Reshaping a two-helix minibinder against Imm1

The starting design was a 90-residue minibinder with two helices, and modelling could not settle on how it sat against its target, the immunity protein Imm1 from Bacillaceae.

Target sequence: MMKYSYKEFSPSLLAQIKEIEESLKEPIALLLKKYKSVFAEKNIDFGAGLEIEGENHFTPGYNSVVVIGITEEDDELLDLYMITIWKCERTWLGMPVSKNIPGCKITGELVEESVKEVLLELEEHIEEIWKED

Starting binder sequence: SRRKRRIRLLLFLFEKAFEKNYMQRLGELAEEFLDKADEEIERLDKEGASNEEIAEVLEELFEELREERGEAYRETFDKYFEKFLEAVRR

Structure prediction before any mutation:
């Protein structure tokens, strides 16, 4: 993960984060469509999506994560795979705080892989799970 | 094996649940500490306390925070590790 201090939070960084998040939506939807039918042959439910917590990328508590989940018919989780795209935190003495207090730090972490590399990593992971079963 | 893969998944879930809940608890303790410190500093200042007296009270508050963090670690670990073990037994 590439690390950013609060003073590095810029409009160009925001645009970069949003572009990565937006660029992942359609390819993840295609992955979901492709593999949902594949795993259905084994009565396994395949899920994939971009999960976002928070509204503002530069507000502590925000995170966006690509999630792959594989579940049996009775909702028993068989696999969970996660790649964090962007995360914004506020800390004081290494402890996550919600208050803006003197001495706290706001930081961000951005995925280092390209959109293409993220998608390749996802597909490699999915294929490994399919082959193991 | 399928059992080995299931246990690895359960370990991953345990780690995630522990980390999330432990960090949340740490943040609560930090905010409680800061609120208490603000109250004590204001009270001591009104009472005309010396810098030495204020430092002694802050030292006690930090000692409490240190102990509470240790307890939070143990309690959170035990809670989620027990859930993990129960899931393994099923």
């Amino acid at each position: 993960m590439m690390k950013y201090s609060y003073k590095e939070f810029s409009p160009s960084l925001l645009a970069q984060i949003k572009e990565i998040e937006e660029s992942l939506k359609e390819p993840i939807a295609l992955l979901l469509k492709k593999y949902k039918s594949v795993f259905a042959e084994k009565n396994i439910d395949f899920g994939a999506g971009l999960e976002i917590e928070g509204e503002n990328h530069f507000t502590p508590g925000y995170n966006s994560v690509v999630v792959i989940g594989i579940t049996e018919e009775d909702d028993e989780l068989l696999d969970l795979y996660m790649i964090t795209i962007w995360k914004c935190e506020r800390t004081w003495l290494g402890m996550p705080v919600s208050k803006n207090i003197p001495g706290c730090k706001i930081t961000g972490e951005l995925v280092e892989e390209s959109v293409k590399e993220v998608l390749l990593e996802l597909e490699e992971h999915i294929e490994e799970i399919w082959k193991e079963d | 094996s399928r059992r080995k893969r299931r246990i690895r998944l359960l370990l991953f879930l345990f780690e995630k649940a522990f980390e999330k809940n432990y960090m949340q608890r740490l943040g609560e303790l930090a905010e409680e500490f800061l609120d208490k410190a603000d109250e004590e500093i204001e009270r001591l200042d009104k009472e005309g306390a010396s810098n030495e007296e204020i430092a002694e009270v802050l030292e006690e508050l930090f000692e409490e925070l240190r102990e509470e963090r240790g307890e939070a670690y143990r309690e959170t670990f035990d809670k989620y590790f027990e859930k993990f073990l129960e899931a393994v037994r099923r």

A script made each candidate by replacing residues in the parent sequence, meaning the best binder up to that point. All structures, and all verdicts on whether binding rose, fell or held, were computed rather than measured.

The first candidate carried R6Y and D35F in the first helix and L65Y in the second. None of the old residues had contacts that could be assigned. This sequence was predicted to bind more loosely than the parent. With the added aromatic rings it still found no definite position, so the structure offered no explanation.

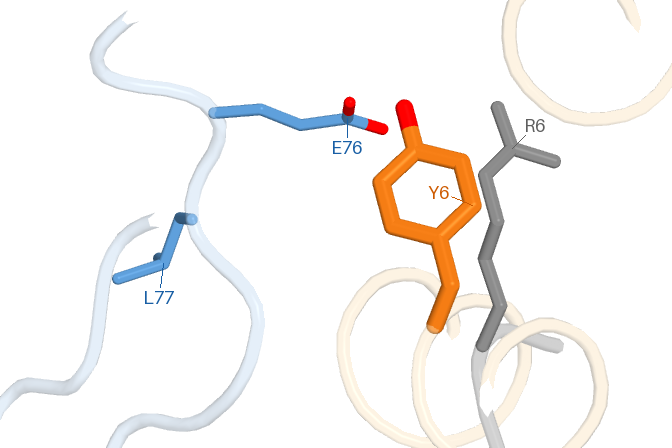
R6Y near the target's Glu76 and Leu77, with the old side chain in gray, the new one in orange and target residues in blue. Dashes in these pictures mark polar contacts in a single prediction; some don't hold up in repeat predictions, and the text doesn't count them.

Next the starting binder was changed by L26H, E31Q and R69P, again at positions without known partners. What followed was an impairment of predicted binding. Placement remained uncertain. Proline tends to disrupt helices, but its effect could not be separated from the others.

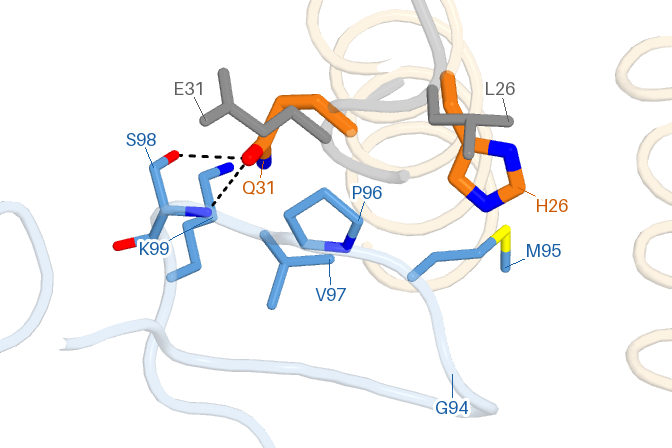
E31Q and L26H beside target residues Gly94 to Lys99, with the old binder laid onto the new pose.

F12Y and E31D added a hydroxyl to one side chain and shortened another, both in the first helix of the still unplaced binder. This variant outperformed the parent in modelled binding and took its place. The binder now docked clearly. Its Tyr12 lay against the target's Leu80 and hydrogen-bonded to the backbone of Met82, while its Asp31 hydrogen-bonded to both the backbone and side chain of the target's Ser98. Either replacement, or both, may have anchored the helix.

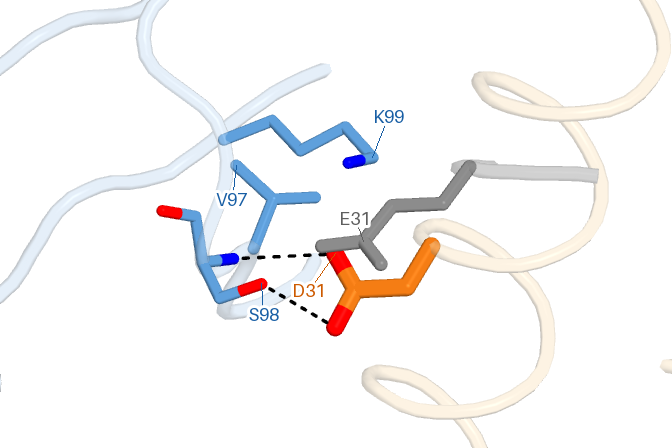
E31D beside the target's Val97, Ser98 and Lys99.

M23R replaced a first-helix methionine that rested on the target's Pro96. It improved predicted affinity and was carried forward. Arg23 kept the proline contact and formed a salt bridge with the target's Glu89, which presumably outweighed repulsion from the target's nearby Lys87.

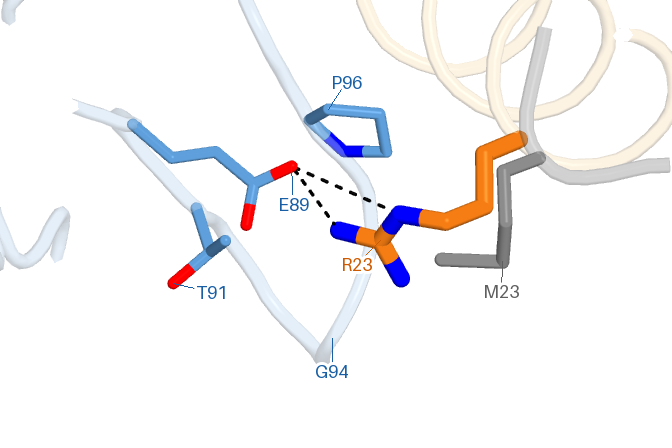
M23R with the target's Glu89, Thr91, Gly94 and Pro96.

Y12R exchanged the ring lying on the target's Leu80 and Met82 for a flexible, charged side chain. The calculations marked it as probably a worse binder. Arg12 paired with the target's Asp79, but binder Arg6 lost its salt bridge to target Glu76, and binder Leu9 left target Leu80. The new charge pair apparently could not repay those losses and the missing ring.

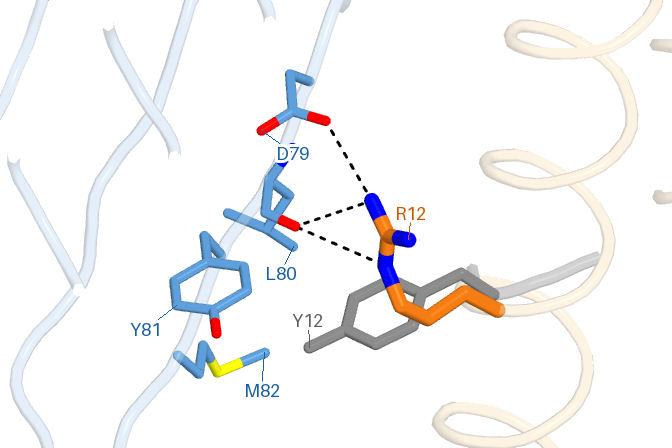
Y12R beside target residues Asp79 to Met82.

R5F and L9W came together. Binder Arg5 had formed a salt bridge with target Glu132, and binder Leu9 had nestled along target residues Leu77 to Leu80. The resulting sequence was expected to bind less tightly. Phe5 met the target's Glu128, Trp9 met its Tyr81 and His125, and binder Tyr12 abandoned its partners for that same tyrosine. The bulky pair seems to have shifted this end of the helix off its site.

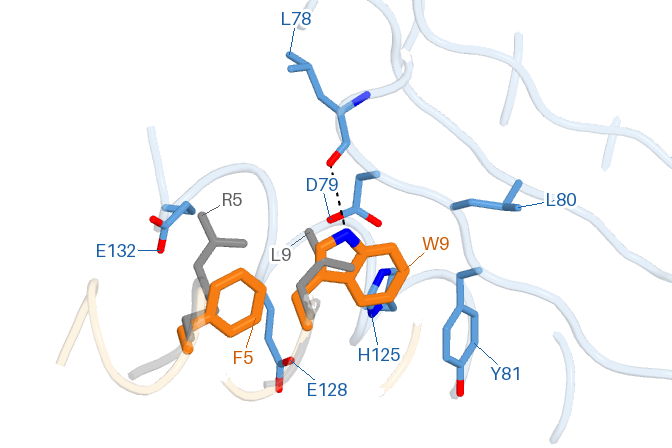
L9W and R5F near the target's Leu80, Tyr81, His125, Glu128 and Glu132, with the old binder laid onto the new pose.

Another candidate combined L34F, L65Y and R69Y. Binder Leu34 had touched the target's Trp92 and Ile101, Leu65 had grazed its Trp92 and Met95, and Arg69 had leaned on that methionine. A large impairment of computed binding followed. The binder no longer had a reliable placement, perhaps because three aromatic rings were too much to fit around this target loop.

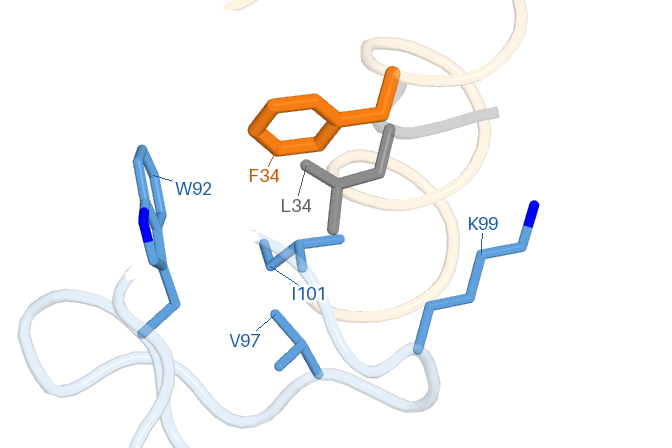
L34F among the target's Trp92, Val97, Lys99 and Ile101.

L9F, A30G and L34I all fell in the first helix. Leu9 had lain along target residues Leu77 to Leu80, Ala30 against the target's Trp92 and Met95, and Leu34 against its Trp92 and Ile101. The variant's predicted binding surpassed the parent's, and all three replacements were kept. Phe9 held the same partners, Gly30 only brushed the target's Met95 and Val97, and Ile34 added the target's Val97 and Lys99. Binder Asp31 and Arg69 gained hydrogen bonds to the target backbone at Lys99 and Leu93, respectively. Glycine may have let the loop settle closer, though no replacement was tested alone.

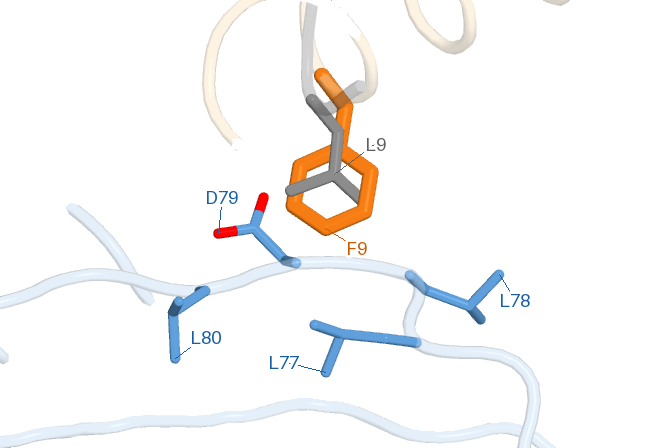
L9F against target residues Leu77 to Leu80.

R23K, F33L and F62L altered the arginine that engaged the target's Glu89 and Pro96, along with two phenylalanines on its Trp92. They sharply weakened predicted affinity. Lys23 lost both of arginine's favorable contacts while staying near the target's positive Lys87. Leu33 still reached the tryptophan, but Leu62 did not. These conservative replacements probably sacrificed reach that the interface needed.

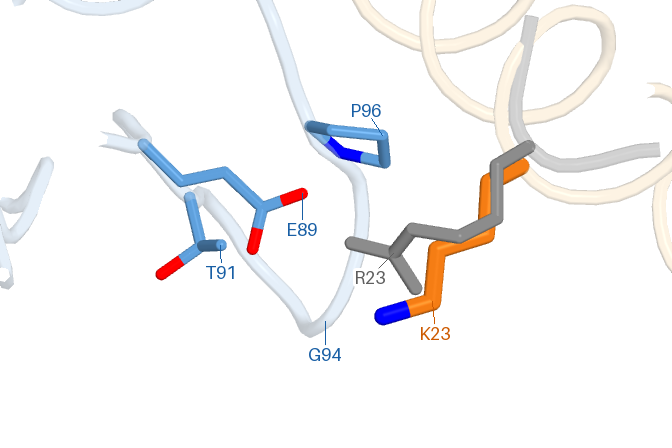
R23K with the target's Glu89, Thr91, Gly94 and Pro96.

F9R and D31E changed the ring on target residues Leu77 to Leu80 and the aspartate holding target residues Val97 to Lys99. The sequence containing them bound more loosely in the model. Arg9 formed a salt bridge with target Asp79 but gave up the surrounding leucines. Glu31 kept the hydrogen bonds, yet binder Ile34 and Asp35 no longer nestled against target Lys99. Both the lost hydrophobic cover and the longer acid may have contributed.

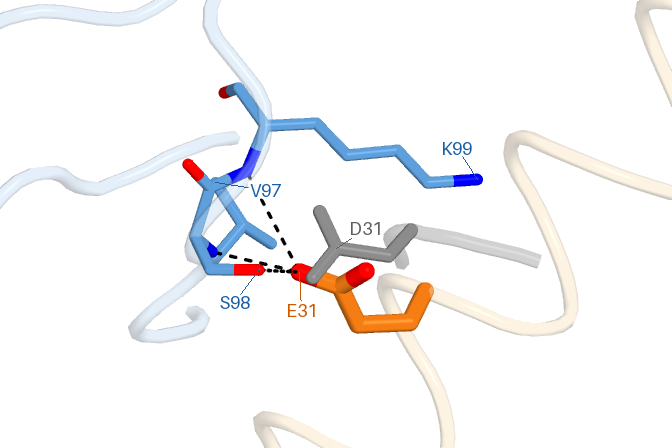
D31E beside the target's Val97, Ser98 and Lys99.

F9R was then paired with G30A, removing the same ring and adding a methyl group where glycine had skimmed the target's Met95 and Val97. The predicted consequence for binding was severe impairment. Arg9 paired with the target's Asp79 and Glu132, and Ala30 pressed on its Met95. Meanwhile binder Asp31 lost its hydrogen bond to target Lys99, and binder Ile34 lost target Trp92, suggesting that even a methyl could hold the loop away.

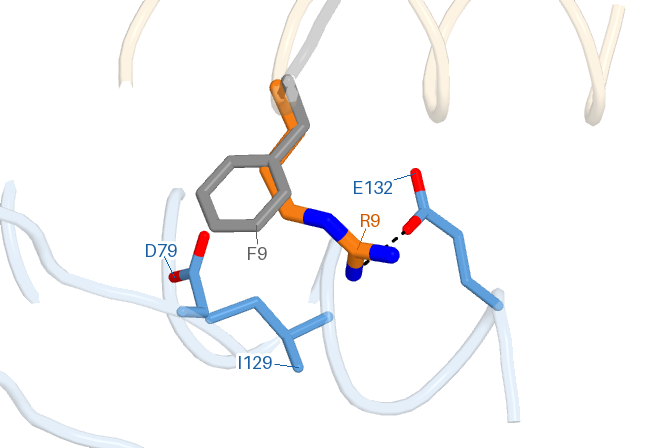
F9R near the target's Asp79, Ile129 and Glu132, with the old binder laid onto the new pose.

G30K alone put a long, charged side chain at that lightly touching glycine. Its computed binding fell far below the parent's. No dependable docking remained, most likely because a space already snug for alanine could not take lysine.

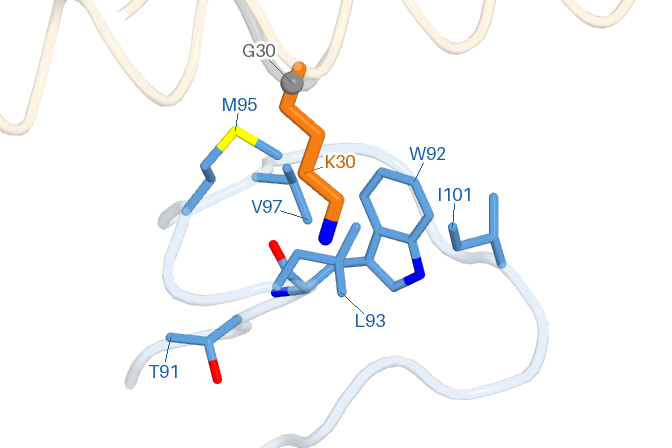
G30K near the target's Trp92, Met95 and Val97, with the variant laid onto the earlier design's pose.

K16Y replaced a first-helix lysine lying against the target's Met82. It raised predicted affinity and joined the parent sequence. Tyr16 touched the same methionine, so the gain plausibly came from a better match, since an aromatic face suits that sulfur-containing side chain more than a flexible, charged one does.

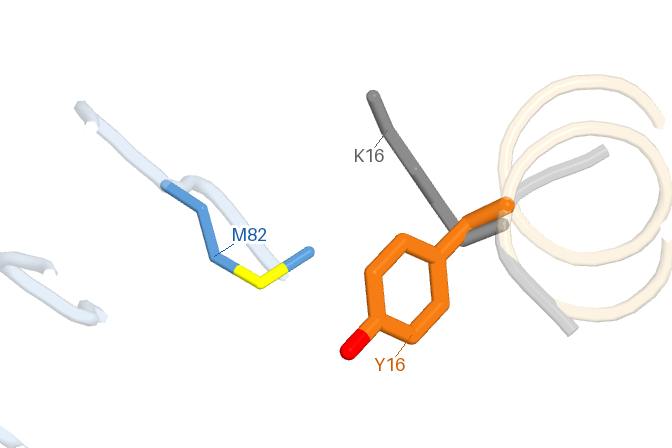
K16Y beside the target's Met82.

F81L changed a second-helix residue that had no lasting contact with the target. It was judged likely to be a better binder and was retained. Leu81 made no regular contact either, while binder Ile34 lost target Val97 and binder Phe62 lost target Trp92. The contacts did not explain this gain.

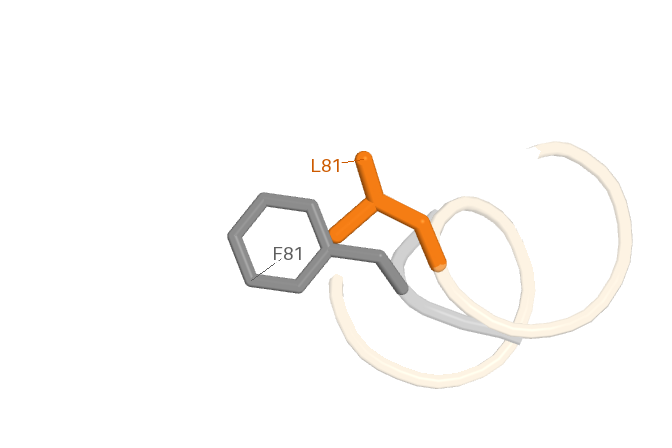
F81L, with no target residue close enough to draw.

D35K reversed the charge of a first-helix aspartate that lay against the target's Lys99 in a salt bridge. This sequence was predicted to bind much more loosely. Lys35 found no stable partner, and binder Asp31 also lost its hold on the target lysine. Repulsion between the two lysines was the likely cause.

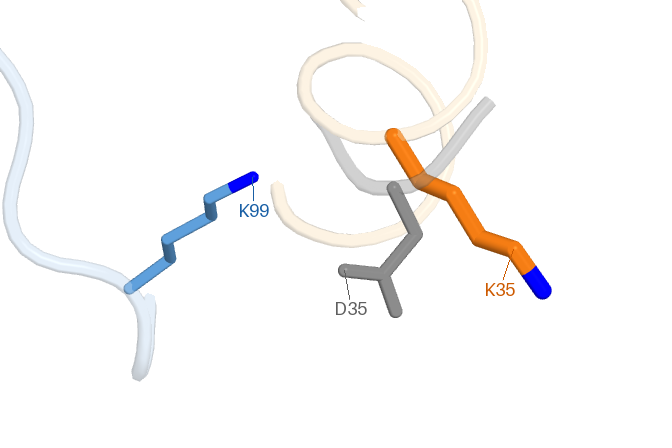
D35K beside the target's Lys99.

The binder was next changed by R23V, G27E and D31S. Arg23 had engaged the target's Glu89 and Pro96, Gly27 had grazed its Pro96 and Val97, and Asp31 had hydrogen-bonded to its Ser98 and Lys99. A steep drop in modelled binding followed, and the binder's position became uncertain. Removing two polar anchors while crowding the space between them could account for this, though their shares were unknown.

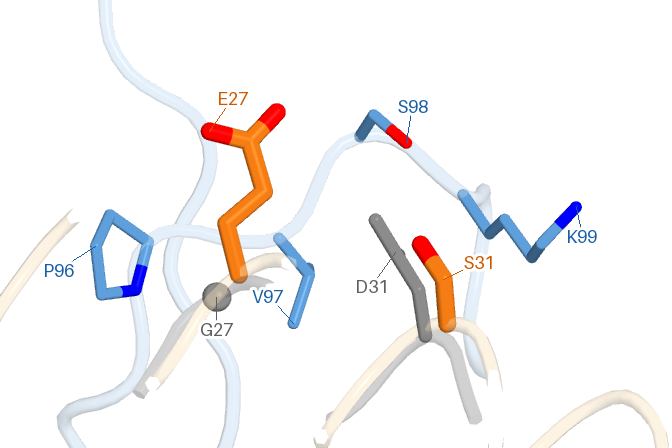
D31S and G27E near target residues Pro96 to Lys99, with the variant laid onto the earlier design's pose.

D31E and I34L restored two starting residues, replacing the aspartate on target residues Val97 to Lys99 and the isoleucine on the target's Lys99 and Ile101. In predicted binding, the variant greatly underperformed the parent. Yet Glu31 kept the hydrogen bonds, Leu34 added the target's Trp92 and Val97, and binder Asp38 gained a salt bridge to target Lys99. The contacts gave no clear reason, although side-chain shape may have mattered.

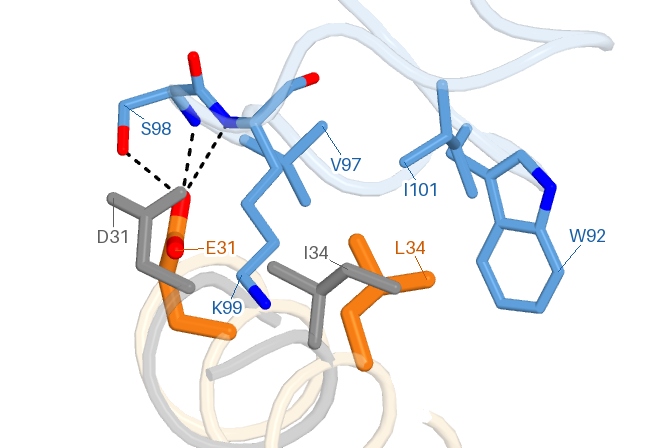
D31E and I34L among the target's Trp92, Val97, Ser98, Lys99 and Ile101.

E28K reversed a first-helix charge that had no consistent partner on the target. It left predicted affinity about where it was, and the parent sequence stayed. Lys28 had no partner either, which probably explained the tolerance.

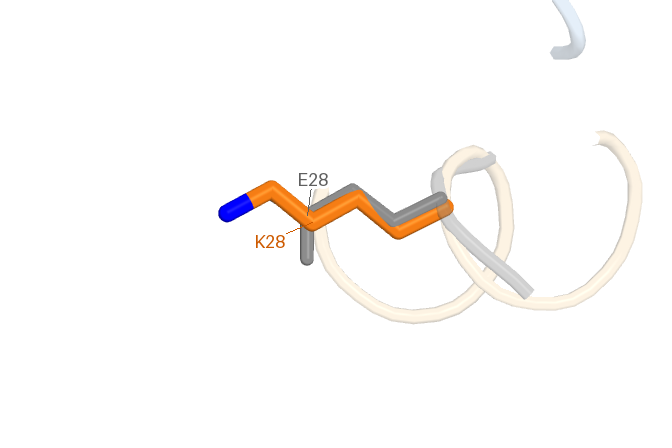
E28K, with no target residue near enough to show.

F33D put an acid in place of the first-helix ring resting on the target's Trp92. The calculations pointed to a far worse binder. Asp33 made no persistent contact, and although binder Ile34 and Phe62 regained the tryptophan, this did not compensate. A short, charged side chain was presumably a poor neighbor for that large nonpolar ring.

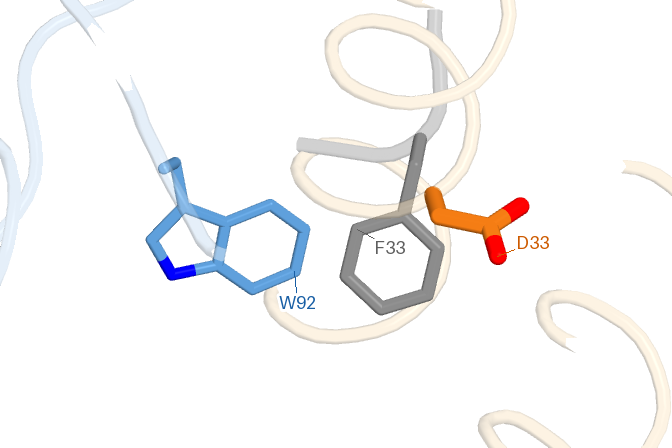
F33D beside the target's Trp92.

The best design overall carried L9F, F12Y, K16Y, M23R, A30G, E31D, L34I and F81L. It was predicted to bind far better than the start, through a confidently modelled interface.

Final binder sequence: SRRKRRIRFLLYLFEYAFEKNYRQRLGELGDEFIDKADEEIERLDKEGASNEEIAEVLEELFEELREERGEAYRETFDKYLEKFLEAVRR

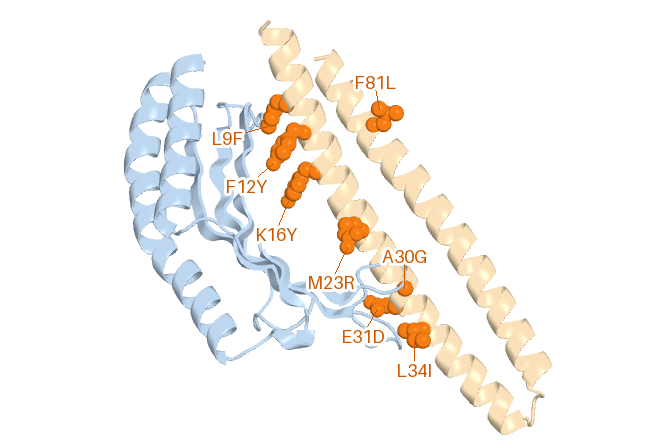
The whole final complex, with the target in pale blue, the binder in pale orange and side chains that differ from the start as orange spheres.

The predictions favor a binder whose first helix covers two regions of Imm1. Along target residues Leu77 to Met82, they favor aromatic and hydrophobic side chains, supplied by binder Phe9, Tyr12, Leu13 and Tyr16, with binder Arg6 pairing with target Glu76 at the edge. Along target residues Glu89 to Ile101, they favor a closely fitted mixture on the binder: arginine at 23 for the glutamate, glycine at 30 for room, aspartate at 31 for hydrogen bonds, phenylalanine at 33 for the tryptophan, isoleucine at 34 and an acid at 35 for the lysine. Binder Leu26, Leu65 and Arg69 complete the interface around target Met95.

The predictions argue against trading the rings at binder positions 9, 12 or 33 for charges, even when a salt bridge results. They also disfavor bulk at 30 and a positive charge at 35, and every candidate that replaced Asp31 fared worse, though always alongside other replacements.